Interviewer: A proline sits within a helix of the target, bacterial nitrogen regulatory protein P-II, with phenylalanines close by. That is the site for our minibinder.

The target reads: MNEIKLHPLKKLEIILQGEHREFATDLLDRAGVKGYTIIGNLSGKGAHGMYEGHLMFNEDDVLIMIIAAVPPSLFDSLLEGFLPFFEAHSGVILVSDIQVGRLVKFMG

The binder starts as: SIFEAFLARLREILKSFAKIFKTMGRLEAKSPLNAETLRSFLAFYVNHFKSQVLRLLRRFFRALRAEKRAKKRRKRR

Predicted starting complex, target first:
């Protein structure tokens, strides 16, 4: 008897400058996150104005969003791992509680 | 100038990582569990710092070479 059930996960939407992409994906990989999607070439406005750097040396400062659905068991470790980063760099982690109907893909 | 832009960016990178390590130290003092988690990610922070500095250096020397070529063309008479 086979049954597909909705499984509660945390959806993370991590918005940061593109120059930090590899750091963020390395941290997610180390924490055991099985997959994520990256949306590039974003623009936006933060509390301190537009995200701009020095013209000559900020070629990778375009905003990106990394989207991951993670088990709640990994969530606290991920937040703690990112805390120093967001104390020093602009960006945000948006968190939502979701249910996923394709559970087999996320059960490594 | 190229040197002024380079120094400004380098100062930003150094300030960011100084704040990261200061924050890690503060969080470690609050709880041993935070300390263990933060130490497990330390290598990733160090590697990112090195990557940012290396990329800045490459772009700095590229800009210097481009400036020298442009000045050489303007000085031809």
């Amino acid at each position: 008897m086979n049954e597909i059930k909705l499984h509660p996960l945390k959806k993370l939407e991590i918005i940061l400058q593109g120059e930090h992409r590899e750091f963020a994906t390395d941290l997610l990989d180390r924490a055991g996150v099985k997959g994520y999607t990256i949306i590039g070439n974003l623009s936006g406005k933060g509390a301190h104005g537009m995200y701009e750097g020095h013209l000559m040396f900020n070629e990778d400062d375009v905003l990106i969003m990394i989207i991951a659905a993670v088990p709640p068991s990994l969530f606290d470790s991920l937040l703690e791992g990112f805390l120093p980063f967001f104390e020093a760099h602009s960006g945000v982690i948006l968190v939502s509680d979701i249910q996923v109907g394709r559970l087999v893909k996320f059960m490594g | 100038s190229i040197f002024e832009a380079f120094l400004a960016r380098l100062r930003e990178i150094l300030k960011s990582f100084a704040k990261i390590f200061k924050t890690m130290g503060r969080l470690e003092a609050k709880s041993p569990l935070n300390a263990e988690t933060l130490r497990s990610f330390l290598a990733f922070y160090v590697n990112h710092f090195k990557s940012q500095v290396l990329r800045l250096l490459r772009r700095f020397f590229r800009a210097l070479r481009a400036e020298k070529r442009a000045k050489k063309r303007r000085k031809r008479r």

How does it sit?

Designer: Its two helices lie across the target's F23, P84 and F85 and reach a loop around the target's F57. Structures and binding outcomes here all come from prediction, not measurement. Each mutant carries swaps in the binder and is compared with the parent sequence, the best design so far.

Interviewer: Is the mutant with Y45E, F60Q and A63W a stronger binder?

Designer: No, it's predicted to be far weaker, and no reliable pose emerges. In the parent sequence, Y45 lies against the target's F23, P84 and F85 and hydrogen-bonds to its backbone at G81 and F85. A charge probably suits that greasy pocket poorly, but the swaps also replace F60, which touches the target's F57, and enlarge A63.

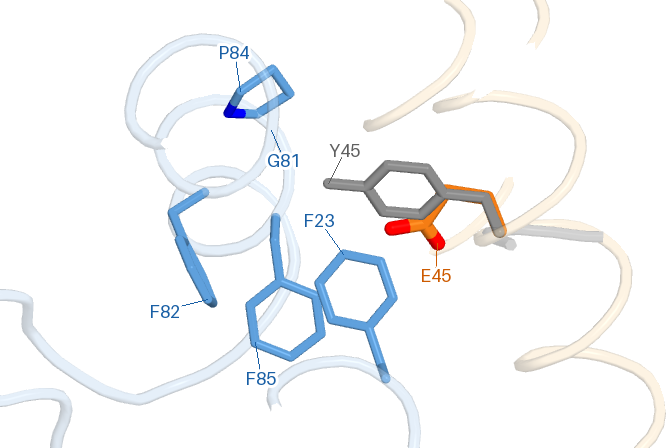
Y45E beside the target's F23, G81, P84 and F85, with the old side chain gray, the new one orange and target residues blue. Each close-up shows one of several predicted models, with close polar atoms joined by dashes; a bond that most other predictions lack is treated as absent in the text.

Interviewer: How do R9K, A43E and F44I change binding?

Designer: They boost predicted binding, and all enter the parent sequence. E43 forms a salt bridge with the target's R30, where alanine had no steady contact. I44 keeps the phenylalanine's contacts and adds the target's L27. K9 trades a salt bridge with the target's E19 for a hydrogen bond to its N58. Any of these could contribute.

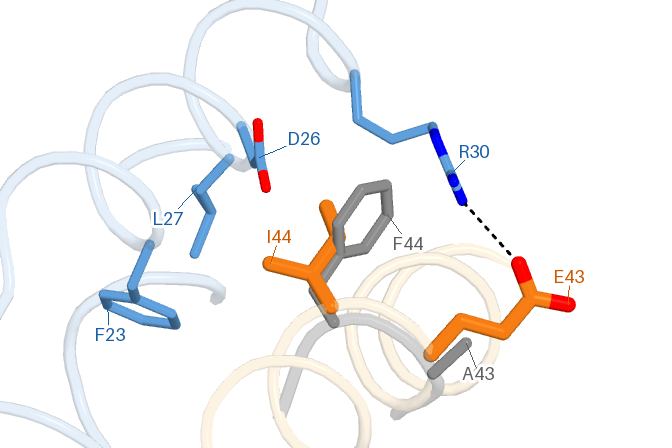
F44I and A43E with the target's F23, D26, L27 and R30.

Interviewer: Any binding benefit from F6L, A8V and R59Y?

Designer: None, they're a predicted liability. F6 and R59 both rest on the target's F57, whereas L6 and V8 find no steady partner and Y59 only grazes its N58. The grip on that loop seems to loosen.

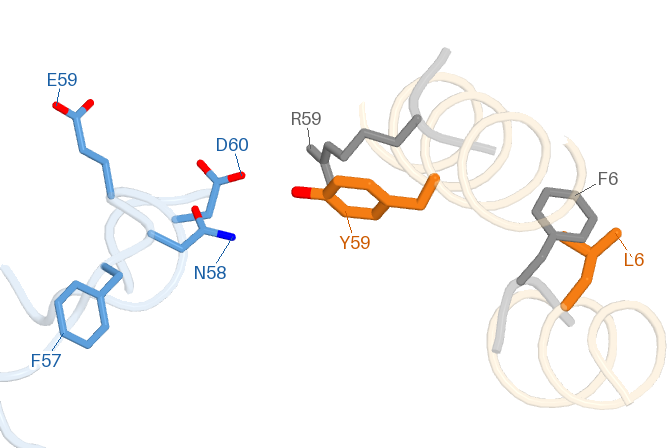
R59Y and F6L near the target's F57, N58, E59 and D60.

Interviewer: Is the K9F, K19F, I44H mutant stronger?

Designer: No, it's predicted to be much weaker, with no dependable pose to inspect. Polar histidine may sit badly where I44 meets the target's F23 and L27, but the lysines touching its F57 and A88 are gone too.

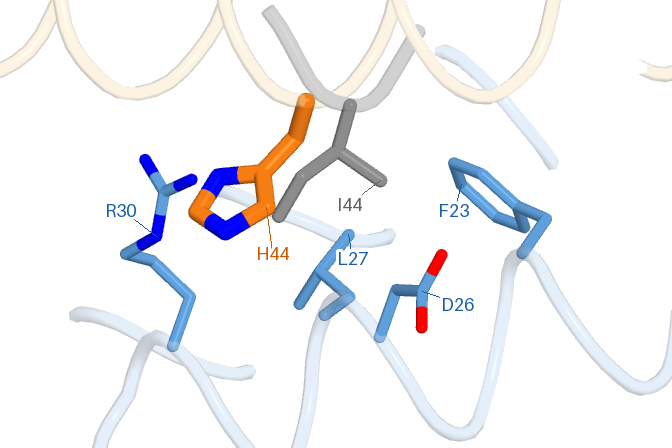
I44H laid onto the parent sequence's pose, with the target's F23, D26, L27 and R30.

Interviewer: What do S16Y, S40E and Y45Q do to binding?

Designer: They erode it in the prediction. Y16 covers more of the target than serine, and E40 swaps hydrogen bonds to the target's R30 for a salt bridge. But Q45, while holding the target's F23 and G81, lets go of P84 and F85. Losing the ring may outweigh the gains.

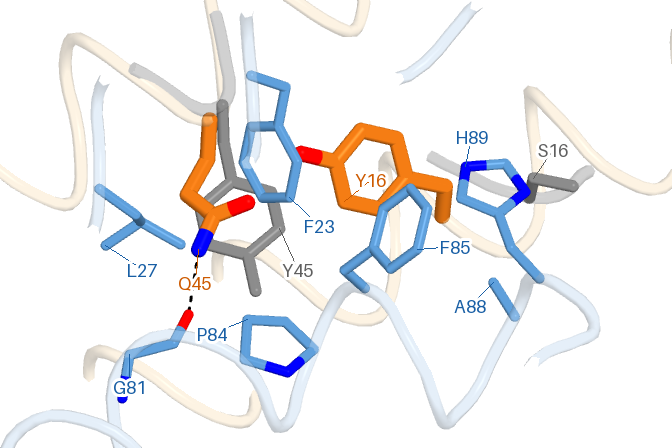
Y45Q and S16Y with the target's F23, G81, P84, F85, A88 and H89.

Interviewer: Any benefit from K19R?

Designer: No predicted benefit, no harm. Arginine keeps the lysine's contact with the target's A88 and adds a hydrogen bond to its backbone at E87, apparently worth little. The parent sequence keeps lysine.

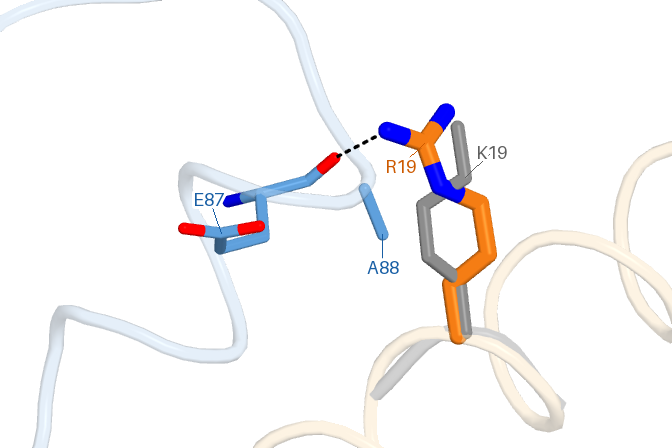
K19R beside the target's E87 and A88.

Interviewer: Is the F41S mutant a stronger binder?

Designer: No, it's expected to bind about as well. F41 touches the target's L27, R30, A31, S77 and G81, while serine just brushes L27 and G81. The contacts don't explain why that loss costs so little. F41 stays.

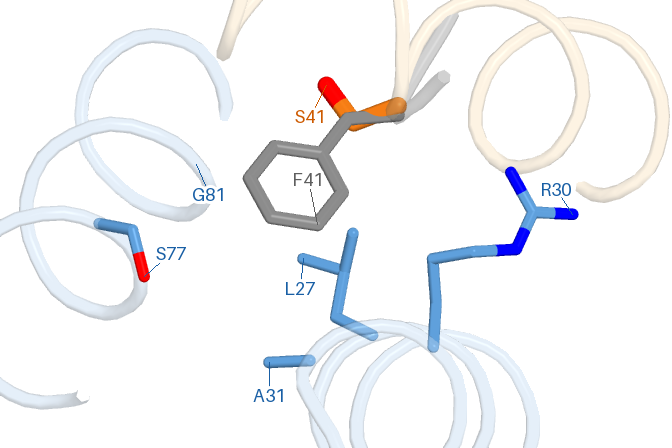
F41S with the target's L27, R30, A31, S77 and G81.

Interviewer: Briefly, how do I2V, A5M and I20W affect binding?

Designer: They leave predicted binding as is, and aren't kept. V2 eases off the target's M56 as M5 reaches it. W20 keeps the isoleucine's contact with the target's P84 but loses A88. Gains and losses may cancel.

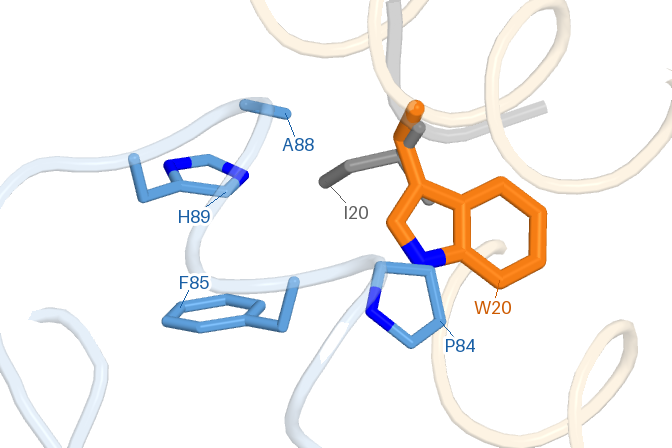
I20W near the target's P84, F85, A88 and H89.

Interviewer: Does L56F bring any benefit?

Designer: None, it's a liability in the model. Leucine rests against the target's F57, but phenylalanine makes no lasting contact, and the binder's S40 and F41 lose contacts farther off. Shape seems to matter more here than added bulk.

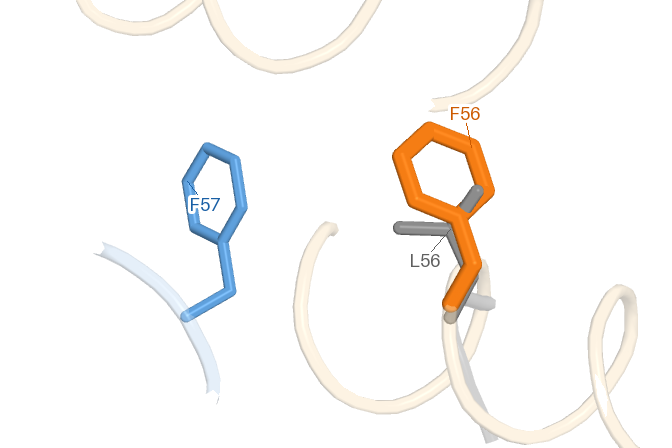
L56F beside the target's F57.

Interviewer: Is the mutant with F6W, K9L and Q52E stronger?

Designer: No, it's predicted to be far weaker. Positions 6 and 9 both let go of the target's F57. Where glutamine made only glancing contact, E52 hydrogen-bonds to the target's H20 and H89, but sits near its negative E19. The binder's H48 also loses its bond to H20. Repulsion and lost packing are both plausible causes.

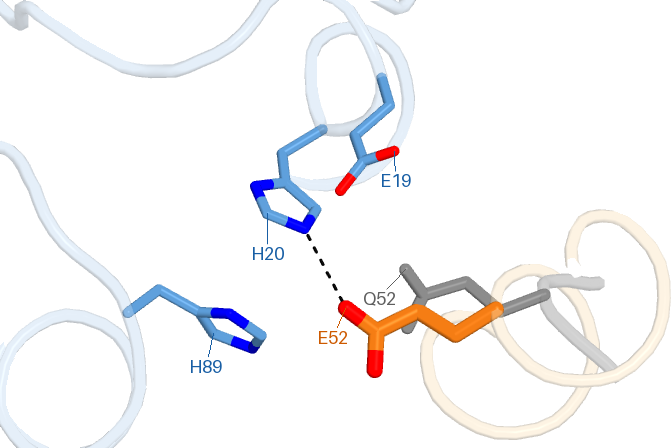
Q52E with the target's E19, H20 and H89.

Interviewer: How do L27F, L38E and F60Q change things?

Designer: They erode modelled binding. The binder's L27 touches the target's L83 and P84, but phenylalanine keeps only L83. E38 loses a faint contact with the target's E80, and Q60 leaves its F57. Reduced nonpolar packing is a likely reason.

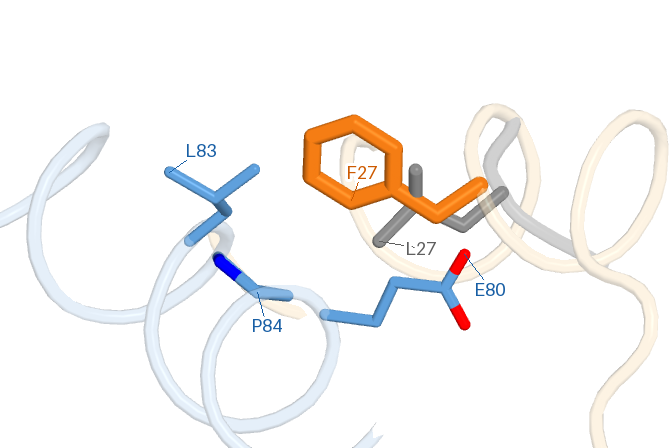
L27F with the target's E80, L83 and P84.

Interviewer: Any benefit from L27M?

Designer: Yes, a predicted benefit, and it joins the parent sequence. Methionine keeps the leucine's contacts with the target's L83 and P84 and also reaches E80. This lone swap earns the credit, probably because a long, flexible chain follows the helix surface well.

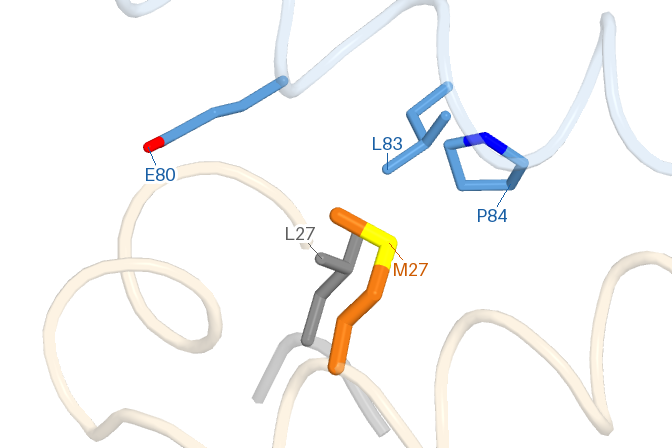
L27M with the target's E80, L83 and P84.

Interviewer: Is the R26E, S51R, Q52L mutant a stronger binder?

Designer: Yes, it's predicted to be stronger, and becomes the parent sequence. R51 lies along the target's E22 and forms a salt bridge with its D26, where serine had no steady partner. L52 settles against the target's E19 and H20, which glutamine only skimmed. E26 gives up a marginal contact with the target's E87. Matching charge and closer packing probably help, though neither is isolated.

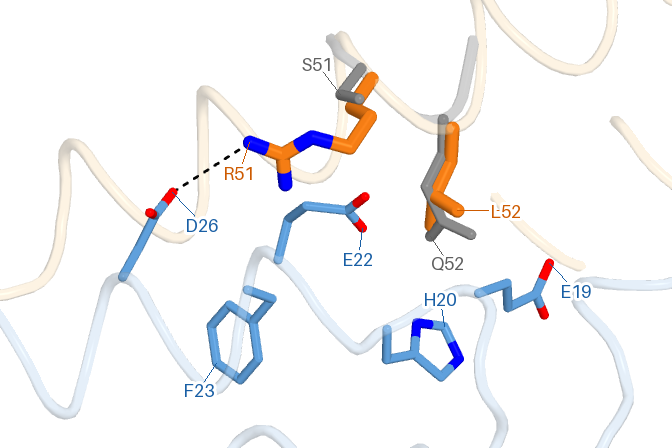
Q52L and S51R with the target's E19, H20, E22, F23 and D26.

Interviewer: What do K19I, P32M and R59K do?

Designer: They leave computed binding about the same, so the parent sequence stands. I19 still touches the target's E87 and A88, without the lysine's hydrogen bond. M32 newly brushes the target's E80, and K59 trades a salt bridge with its D60 for contact with F57.

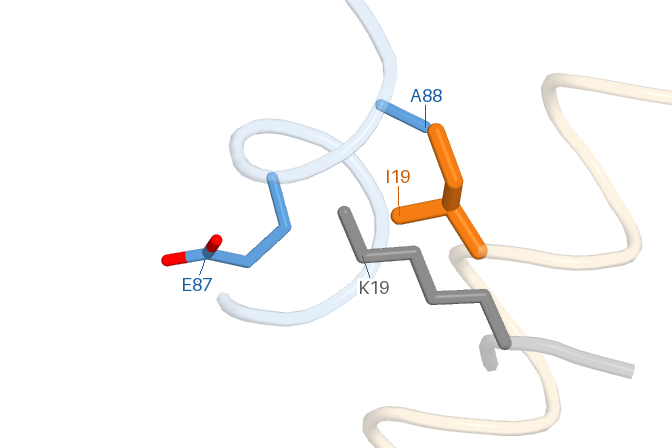
K19I beside the target's E87 and A88.

Interviewer: Any binding benefit from I20R, N34M and L52E?

Designer: None, they're a large predicted liability. R20 adds the target's H89 to the isoleucine's contacts, and M34 leans more on its E80, but R20 brings charge to the target's nonpolar P84, F85 and A88. E52 loses the leucine's packing. The binder's K9, salt-bridged to the target's E19 in this parent sequence, loses that link. Either new charge could be responsible.

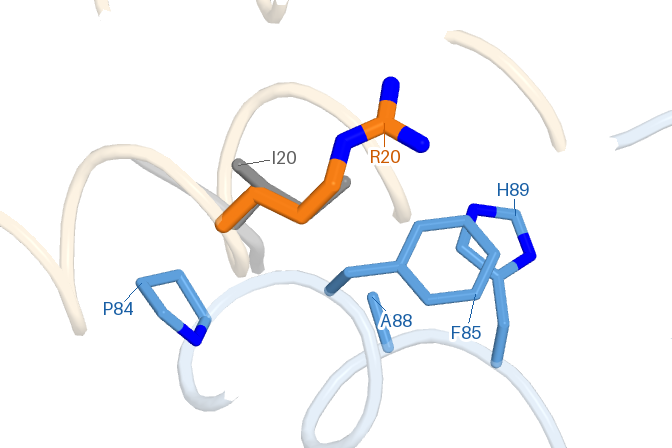
I20R with the target's P84, F85, A88 and H89.

Interviewer: Is the Y45H mutant stronger?

Designer: No, it's predicted to be weaker. Histidine keeps the target's F23 but loses P84, F85 and both backbone hydrogen bonds. This swap stands alone, suggesting that tyrosine's reach and hydroxyl matter, and that a smaller ring can't substitute.

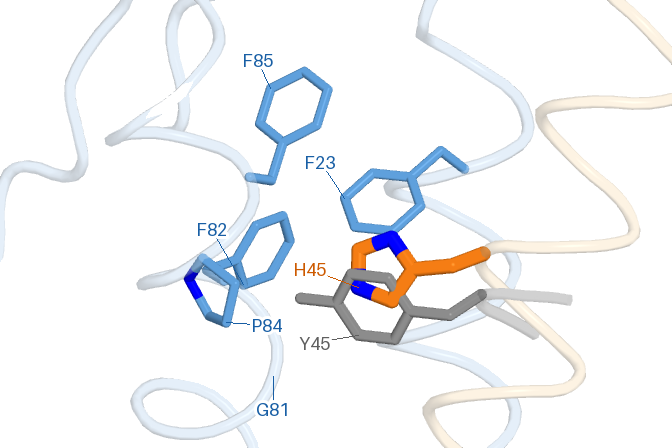
Y45H with the target's F23, G81, P84 and F85.

Interviewer: Which design comes out best overall?

Designer: The one carrying R9K, R26E, L27M, A43E, F44I, S51R and Q52L. It has a confidently modelled interface and is predicted to bind far better than the start.

Its sequence is: SIFEAFLAKLREILKSFAKIFKTMGEMEAKSPLNAETLRSFLEIYVNHFKRLVLRLLRRFFRALRAEKRAKKRRKRR

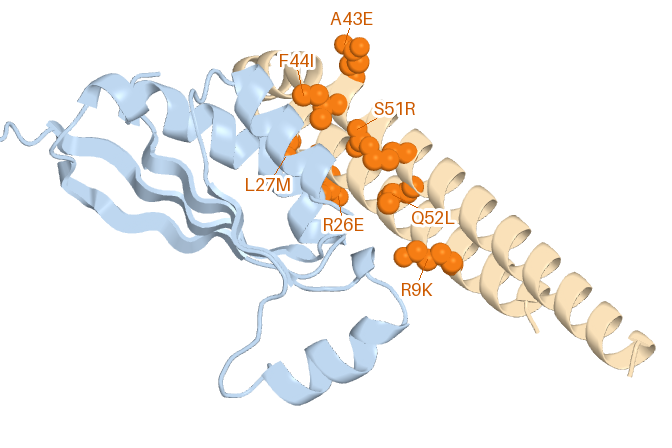
The final complex, with the target pale blue, the binder pale orange and side chains that differ from the start as orange spheres.

Interviewer: What does this target want from a binder?

Designer: The predictions favor tyrosine at binder position 45, against the target's F23, P84 and F85, and methionine at 27, along its E80, L83 and P84. With less certainty, since these positions change only in groups, they favor nonpolar side chains at 20, 44 and 52, glutamate at 43 facing the target's R30, and arginine at 51 facing its E22 and D26. Position 19 is forgiving, and 41 tolerates serine.

They disfavor shorter polar replacements for Y45 and phenylalanine at 56. More tentatively, avoid charge at 20, and glutamate at 52 beside the target's E19.